The target is a CBS domain-containing protein from Nitrososphaerota: MAAGVVRDIMTKQIVMIDHDKSALEAAGIMAEKGISSVFVVRNGDPVGIVSERDFIKKICAKELPIAQVKIGDIMSKILTTADPEMPIEVAVQRMVNHKIRRLPIMEDGKLVGIITVTDLARHLRTTLLLEGALSDFSNIDDVFTTMDQDDKH

The starting binder is a nanobody, numbered sequentially: EVQLVESGGGLVQPGGSLRLSCAASGFSVSSATMSWVRQAPGKGLEWIGEISTSGSLKYNPSLKSLVTISRDNSKNTLYLQMNSLRAEDTATYYCTAIEFLGPGPGIYVLYWGQGTTVTVSS

Computed backbone of the complex, before any changes:
């Protein structure tokens, strides 16, 4: 991979929802914005992430009434982060090691972005095109289109 | 589609002045709380100030005499005027926005710009 840092590829639009809001409200915003995850805040501090998978595993599979579930009760706590100047390769390894699909990007205690699997796929596609090794990228484009639909921010 | 694009950075001599711009698209600057934040090399983020939806201004007290934040709604642009620049004002300057999505403050989007670099040097 070409040299680069997290800041170059991270998403800088960060949807936040207070921890005591309902999962239904969160699902509504995710659908309206076309995004697959939101950050959960408590007293203004980012404390967790909720993804579409959390809705399936923690609400739908348990037949819970979504309007009565607090988003803070189904979030995954933020335990692993990166800084914007971290090399992309190091960030990818951290995501693999911790088995996470979304990596919050923090600077001086503030949330400044997020890296998703889609962001990484776009970076790989760009790197491969720049190297000229994959002039017939039809299969790569199909993968990126599928990942983009499934893993939108 | 929301974007914040900073411009106007560059090299400036000590004692000089510079006006940074942050062009917004995808929302009206008058409908969000708009802020400037900077980061000097090797240092953390430093909040400079903000302009609320009502036009109320707040500034970092240590920078208040040196900076002025304004907006031009017809150009959908936020400005940072900096005067009497010093070497310690060398930093990357970021525009940020908080856009509320529902009634009340509990659901919002935080936007960050790409930043524009200011270097104060002889």
């Amino acid at each position: 991979m070409a040299a680069g840092v997290v800041r170059d590829i991270m998403t800088k639009q960060i949807v936040m929802i207070d921890h005591d809001k309902s999962a239904l409200e969160a699902a509504g915003i995710m659908a309206e914005k076309g995004i697959s995850s939101v950050f959960v805040v408590r007293n203004g501090d980012p404390v967790g992430i909720v993804s579409e998978r959390d809705f399936i595993k923690k609400i739908c599979a348990k037949e819970l009434p979504i309007a009565q579930v607090k988003i803070g009760d189904i979030m995954s706590k933020i335990l692993t982060t990166a800084d914007p100047e971290m090399p992309i390769e190091v960030a990818v390894q951290r995501m693999v090691n911790h088995k996470i699909r979304r990596l919050p990007i923090m600077e001086d205690g503030k949330l400044v972005g997020i890296i998703t699997v889609t962001d990484l796929a776009r970076h790989l596609r760009t790197t491969l095109l720049l190297e000229g090794a994959l002039s017939d990228f039809s299969n790569i484009d199909d993968v990126f289109t599928t990942m983009d639909q499934d893993d939108k921010h | 589609e929301v974007q914040l694009v900073e411009s106007g950075g560059g090299l400036v001599q000590p004692g000089g002045s510079l006006r940074l711009s942050c062009a917004a698209s995808g929302f009206s600057v008058s409908s969000a709380t708009m802020s400037w934040v900077r980061q000097a090399p090797g240092k953390g983020l430093e909040w400079i100030g903000e302009i609320s939806t009502s036009g109320s201004l707040k500034y970092n007290p240590s920078l208040k005499s040196l900076v002025t934040i304004s907006r031009d709604n017809s150009k959908n642009t936020l400005y940072l005027q900096m005067n009497s620049l010093r070497a310690e004002d060398t930093a990357t300057y970021y525009c940020t926005a908080i856009e509320f999505l529902g009634p009340g403050p509990g659901i919002y989007v935080l936007y960050w710009g790409q930043g524009t670099t200011v270097t104060v040097s002889s």

All structures and binding changes here are computed predictions, not measurements.

## Mutant 1

If the binder takes L to E at position 101, Y to F at 108 and V to E at 109, does binding suffer?

Prediction: Yes, severely. In the starting design, our template, these residues touch target I29, K33, M16, Q13 and V15. The mutant has no reliable pose. Charging two hydrophobic contacts may be costly, but no mutation is isolated.

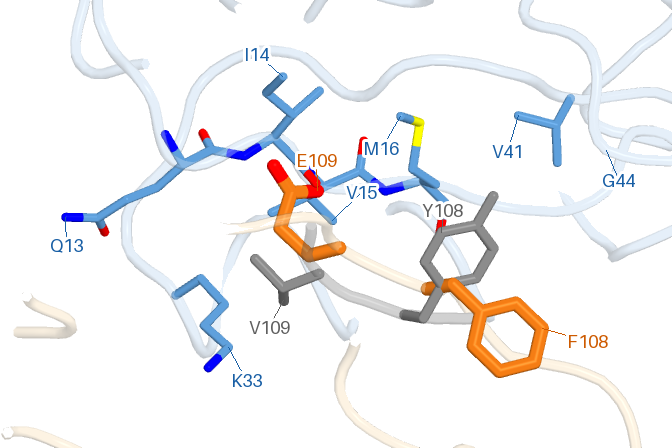
Y to F at 108 and V to E at 109, overlaid on the template's pose near target Q13, V15 and M16, with old side chains gray, new ones orange and target residues blue. In every panel, a dashed line is a polar contact in that particular model; the text goes by what most predictions agree on, which may be fewer bonds.

## Mutant 2

How does L to Y at position 110 rate?

Prediction: Very harmful, most likely. Binder L110 rests against target I14 and shares a backbone hydrogen bond with it. Tyrosine leaves the pose uncertain, perhaps because its ring cannot fit.

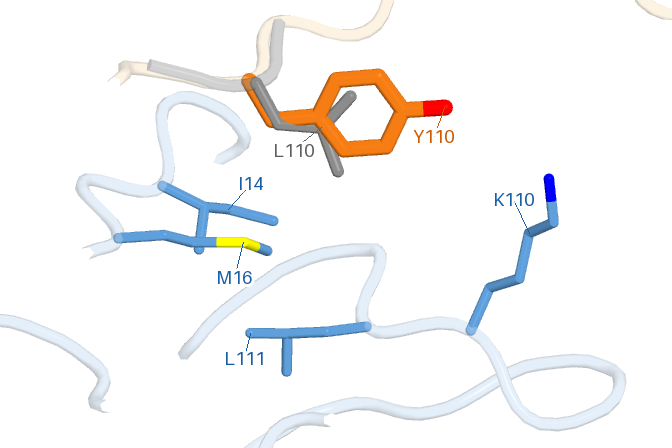
L to Y at 110, near target I14, M16 and L111.

## Mutant 3

Does G to R at position 106 improve, impair or maintain binding?

Prediction: It likely impairs it greatly. Binder G106 bonds backbone to backbone with target D18, and the mutant cannot be placed confidently. The loop may need glycine's small size or unusual backbone angles.

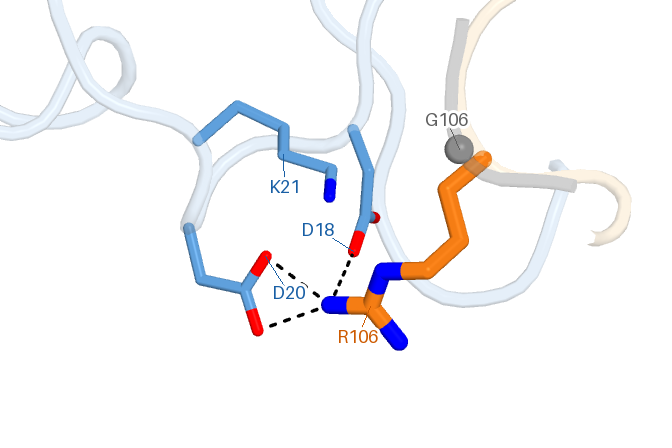
G to R at 106, near target D18, D20 and K21.

## Mutant 4

Is binding lost with L to E at position 101 alone?

Prediction: Yes, it declines. Glutamate keeps leucine's contacts with target I29 and K33 and adds a salt bridge to K33, but repulsion from nearby target E32 may outweigh that gain. Binder Q39 also stops packing against target E107.

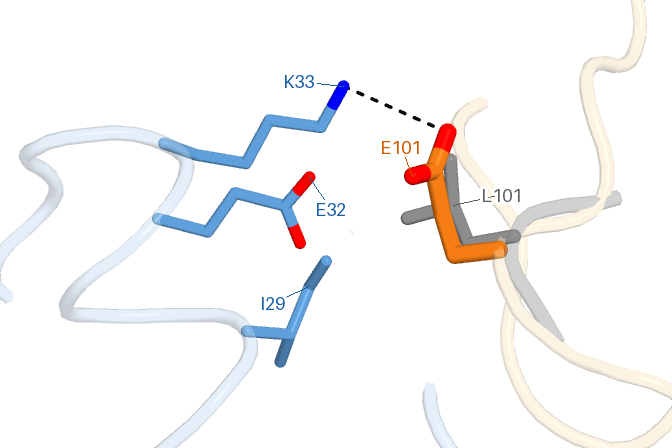
L to E at 101, near target I29, E32 and K33.

## Mutant 5

Would binding suffer with G to S at position 106, V to L at 109 and Y to D at 111?

Prediction: Yes, badly. The original residues meet target D18, Q13 and V15, whereas the mutant finds no dependable pose. Losing glycine may contribute.

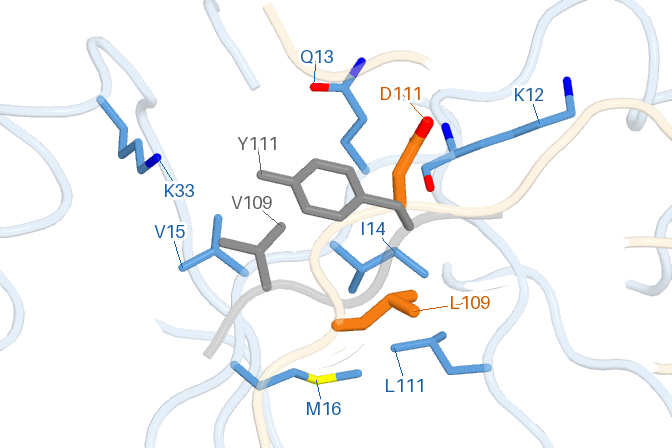
V to L at 109 and Y to D at 111, overlaid on the template's pose near target Q13 and V15.

## Mutant 6

How would you rate Y to W at position 108?

Prediction: Beneficial, most likely. Tryptophan keeps the backbone bond and packing with target M16 and also reaches I17 and V41. This broader hydrophobic contact seems to outweigh binder L101 leaving target K33 and binder I107 leaving target K21. This mutant becomes the template.

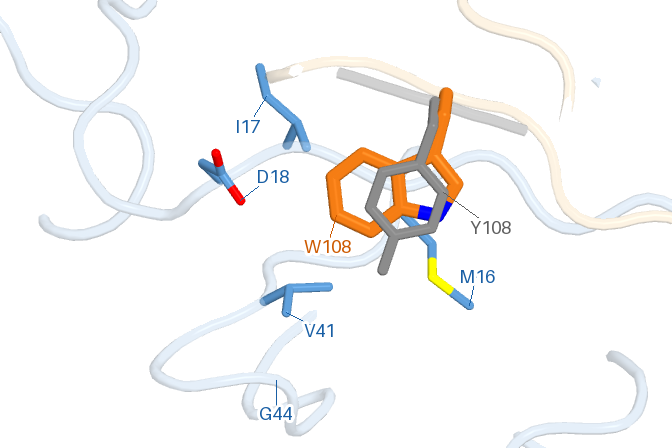
Y to W at 108, near target M16, I17 and V41.

## Mutant 7

Do G to D at position 106, L to R at 110 and Y to F at 111 improve, impair or maintain binding?

Prediction: They likely impair it sharply. These positions hold target D18, I14, M16 and Q13 in the template. No trustworthy pose emerges, possibly because glycine is gone and a charge faces hydrophobic residues.

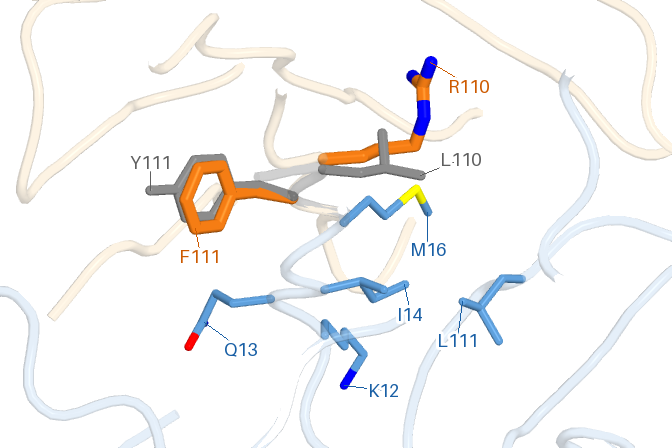
L to R at 110 and Y to F at 111, overlaid on the template's pose near target Q13, I14 and M16.

## Mutant 8

Is binding lost with G to L at position 102, L to G at 110 and Y to W at 111?

Prediction: Yes, it falls steeply. Binder G102 has no lasting contact, while Y111 touches target Q13. Removing the leucine that lies against target I14 and M16 is a plausible cause, but the pose is unresolved.

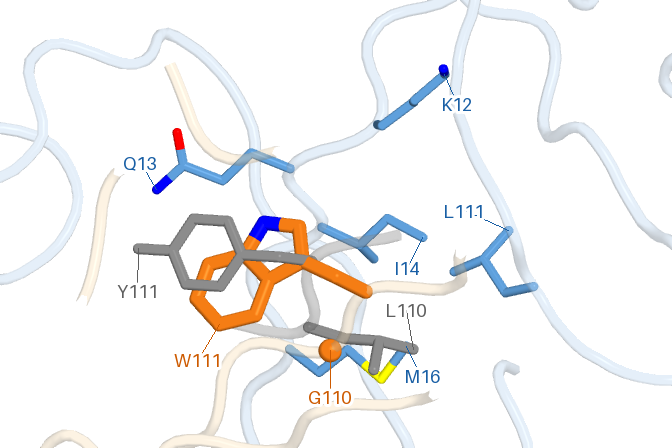
L to G at 110 and Y to W at 111, near target Q13, I14 and M16.

## Mutant 9

Would binding suffer with T to I at position 33, K to R at 58 and W to Y at 108?

Prediction: Yes, it would. Binder positions 33 and 58 make no stable contact before or after. Tyrosine gives up target I17 and V41, which may explain the decline despite restored contacts with target K33 and K21.

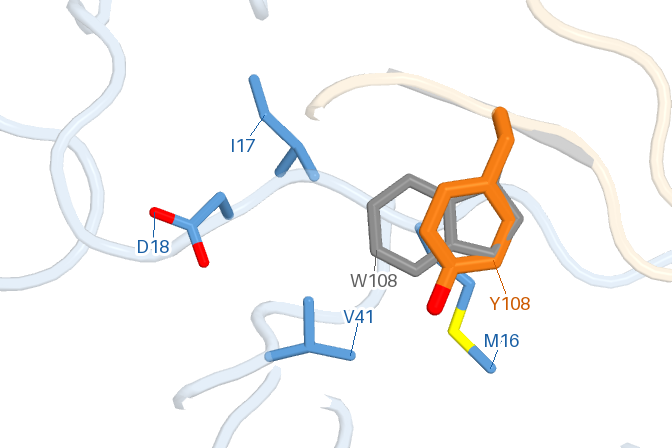
W to Y at 108, near target M16, I17 and V41.

## Mutant 10

How do T to I at position 33, W to Y at 108 and L to E at 110 rate?

Prediction: Very harmful, most likely. Binder position 33 remains unengaged, and Y108 touches only target M16. Binder E110 forms a salt bridge with target K110 but loses its packing and the backbone bond to target I14. Binder W112 trades target K12 for K110, and binder Q39 loses its hydrogen bond to target E107. The backbone pairing appears to fray.

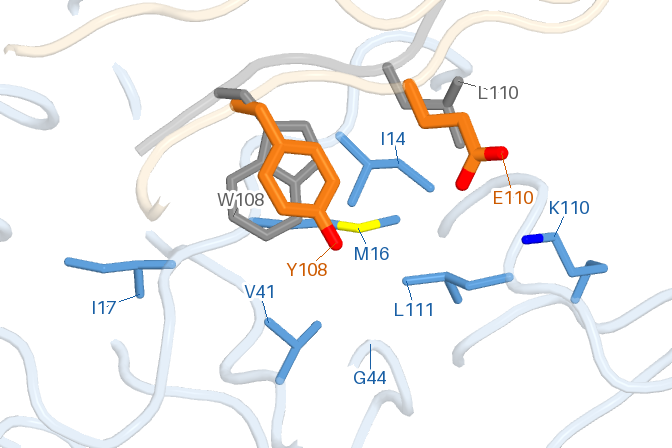
W to Y at 108 and L to E at 110, near target I14, M16 and K110.

## Mutant 11

Does G to H at position 106 improve, impair or maintain binding?

Prediction: It likely impairs it severely. Glycine pairs with target D18, while histidine, like arginine, yields no convincing pose. This position may not tolerate a side chain.

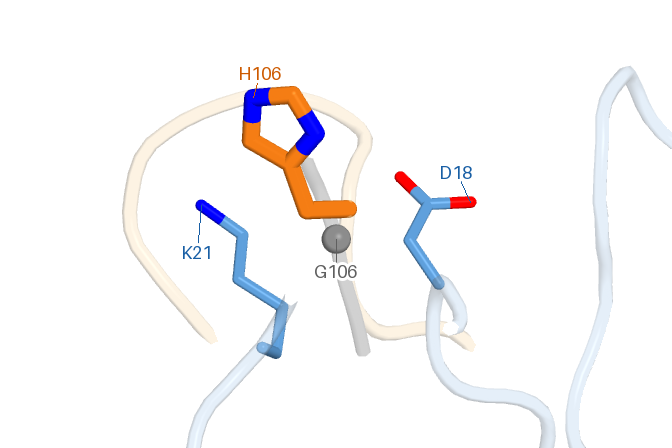
G to H at 106, near target D18 and K21.

## Mutant 12

Is binding lost with T to I at position 33, T to R at 53 and W to Y at 108?

Prediction: Yes, it weakens. Binder positions 33 and 53 engage the target steadily in neither form. Position 108 retains target M16 but loses I17 and V41, the likeliest cost.

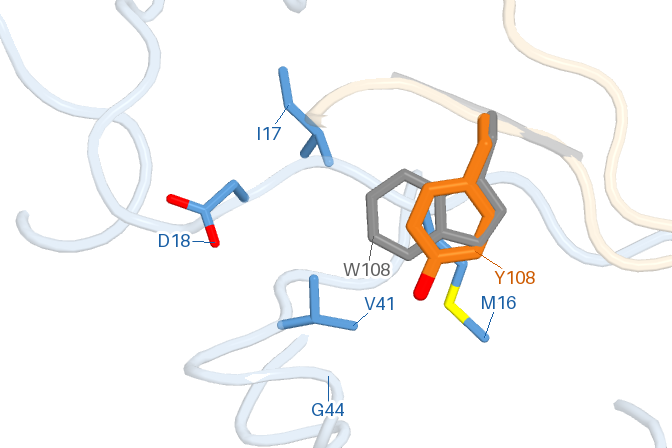
W to Y at 108, near target M16, I17 and V41.

## Mutant 13

Would binding suffer with S to G at position 54, K to R at 58 and W to Y at 108?

Prediction: Yes, it drops. Binder positions 54 and 58 have no persistent contact either way. Renewed packing with target K33 and K21 again seems insufficient to replace tryptophan's reach to I17 and V41.

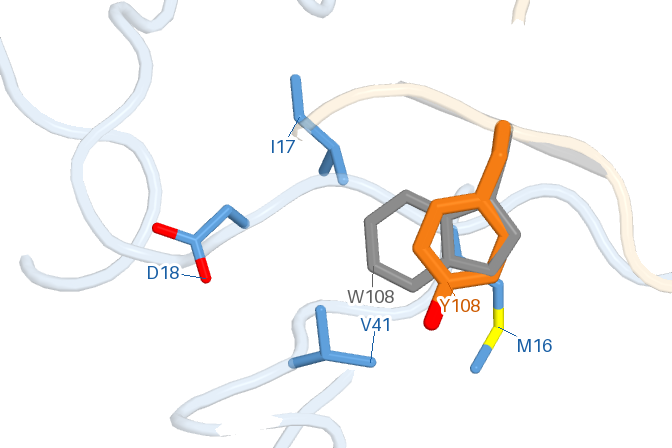
W to Y at 108, near target M16, I17 and V41.

## Mutant 14

How would you rate L to I at position 101, W to Y at 108 and Y to R at 111?

Prediction: Beneficial, most likely. Where leucine rests on target I29, binder I101 only grazes V15, I29 and K33. Binder Y108 loses target I17 but this time keeps V41 alongside M16, and R111 retains the contact with target Q13. Binder L110 shifts its packing from target I14 to L111, and binder V109 leaves target V15. These contacts do not clearly explain the gain, and no single mutation earns the credit. This mutant becomes the template.

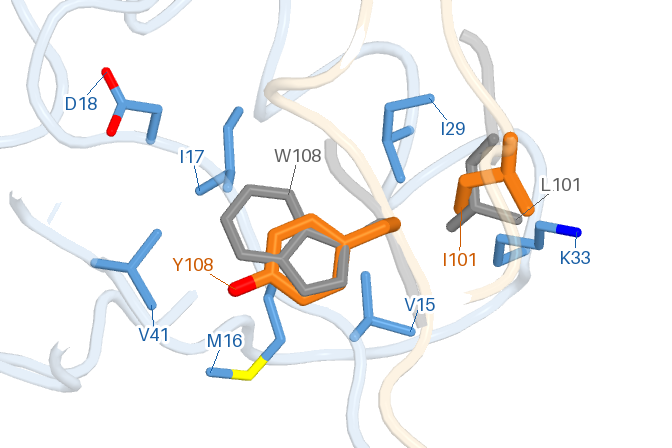
W to Y at 108 and L to I at 101, near target M16, I29, K33 and V41.

## Mutant 15

Do G to L at position 106, L to R at 110 and R to K at 111 improve, impair or maintain binding?

Prediction: They likely impair it greatly. The template's residues engage target D18, I14, L111 and Q13, but the mutant has no credible pose. Disturbed backbone pairing at binder positions 106 and 110 is a reasonable guess.

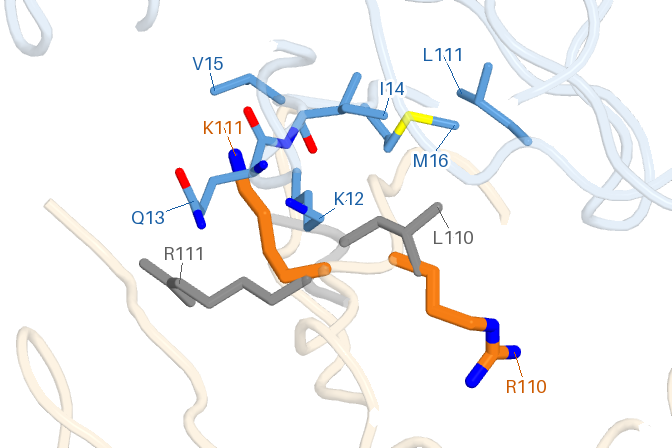
L to R at 110 and R to K at 111, overlaid on the template's pose near target Q13, I14 and L111.

## What does this target want?

The best design is mutant 14: EVQLVESGGGLVQPGGSLRLSCAASGFSVSSATMSWVRQAPGKGLEWIGEISTSGSLKYNPSLKSLVTISRDNSKNTLYLQMNSLRAEDTATYYCTAIEFIGPGPGIYVLRWGQGTTVTVSS

It differs from the start only by L to I at position 101 and Y to R at 111, yet is predicted to bind far better, with a confidently modelled interface.

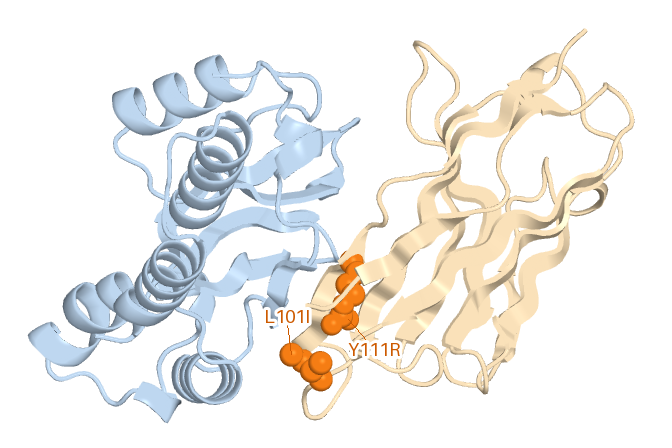
The final complex, with the target pale blue, the binder pale orange and side chains that differ from the start as orange spheres.

The predictions favor a CDR3 loop that pairs with the target's strand, with backbone bonds from binder G106, Y108, L110 and framework W112 to target D18, M16, I14 and K12, respectively. Binder I107 and framework Q39, L45 and Y94 add contacts whose importance is untested.

On the binder, they favor glycine at 106, leucine at 110 and an aromatic ring at 108. Tryptophan beats tyrosine there in the starting background, while the best design combines tyrosine with I101 and R111. They disfavor every tested replacement of G106 or L110, and glutamate at 101 or 110 fares poorly even when it forms a salt bridge.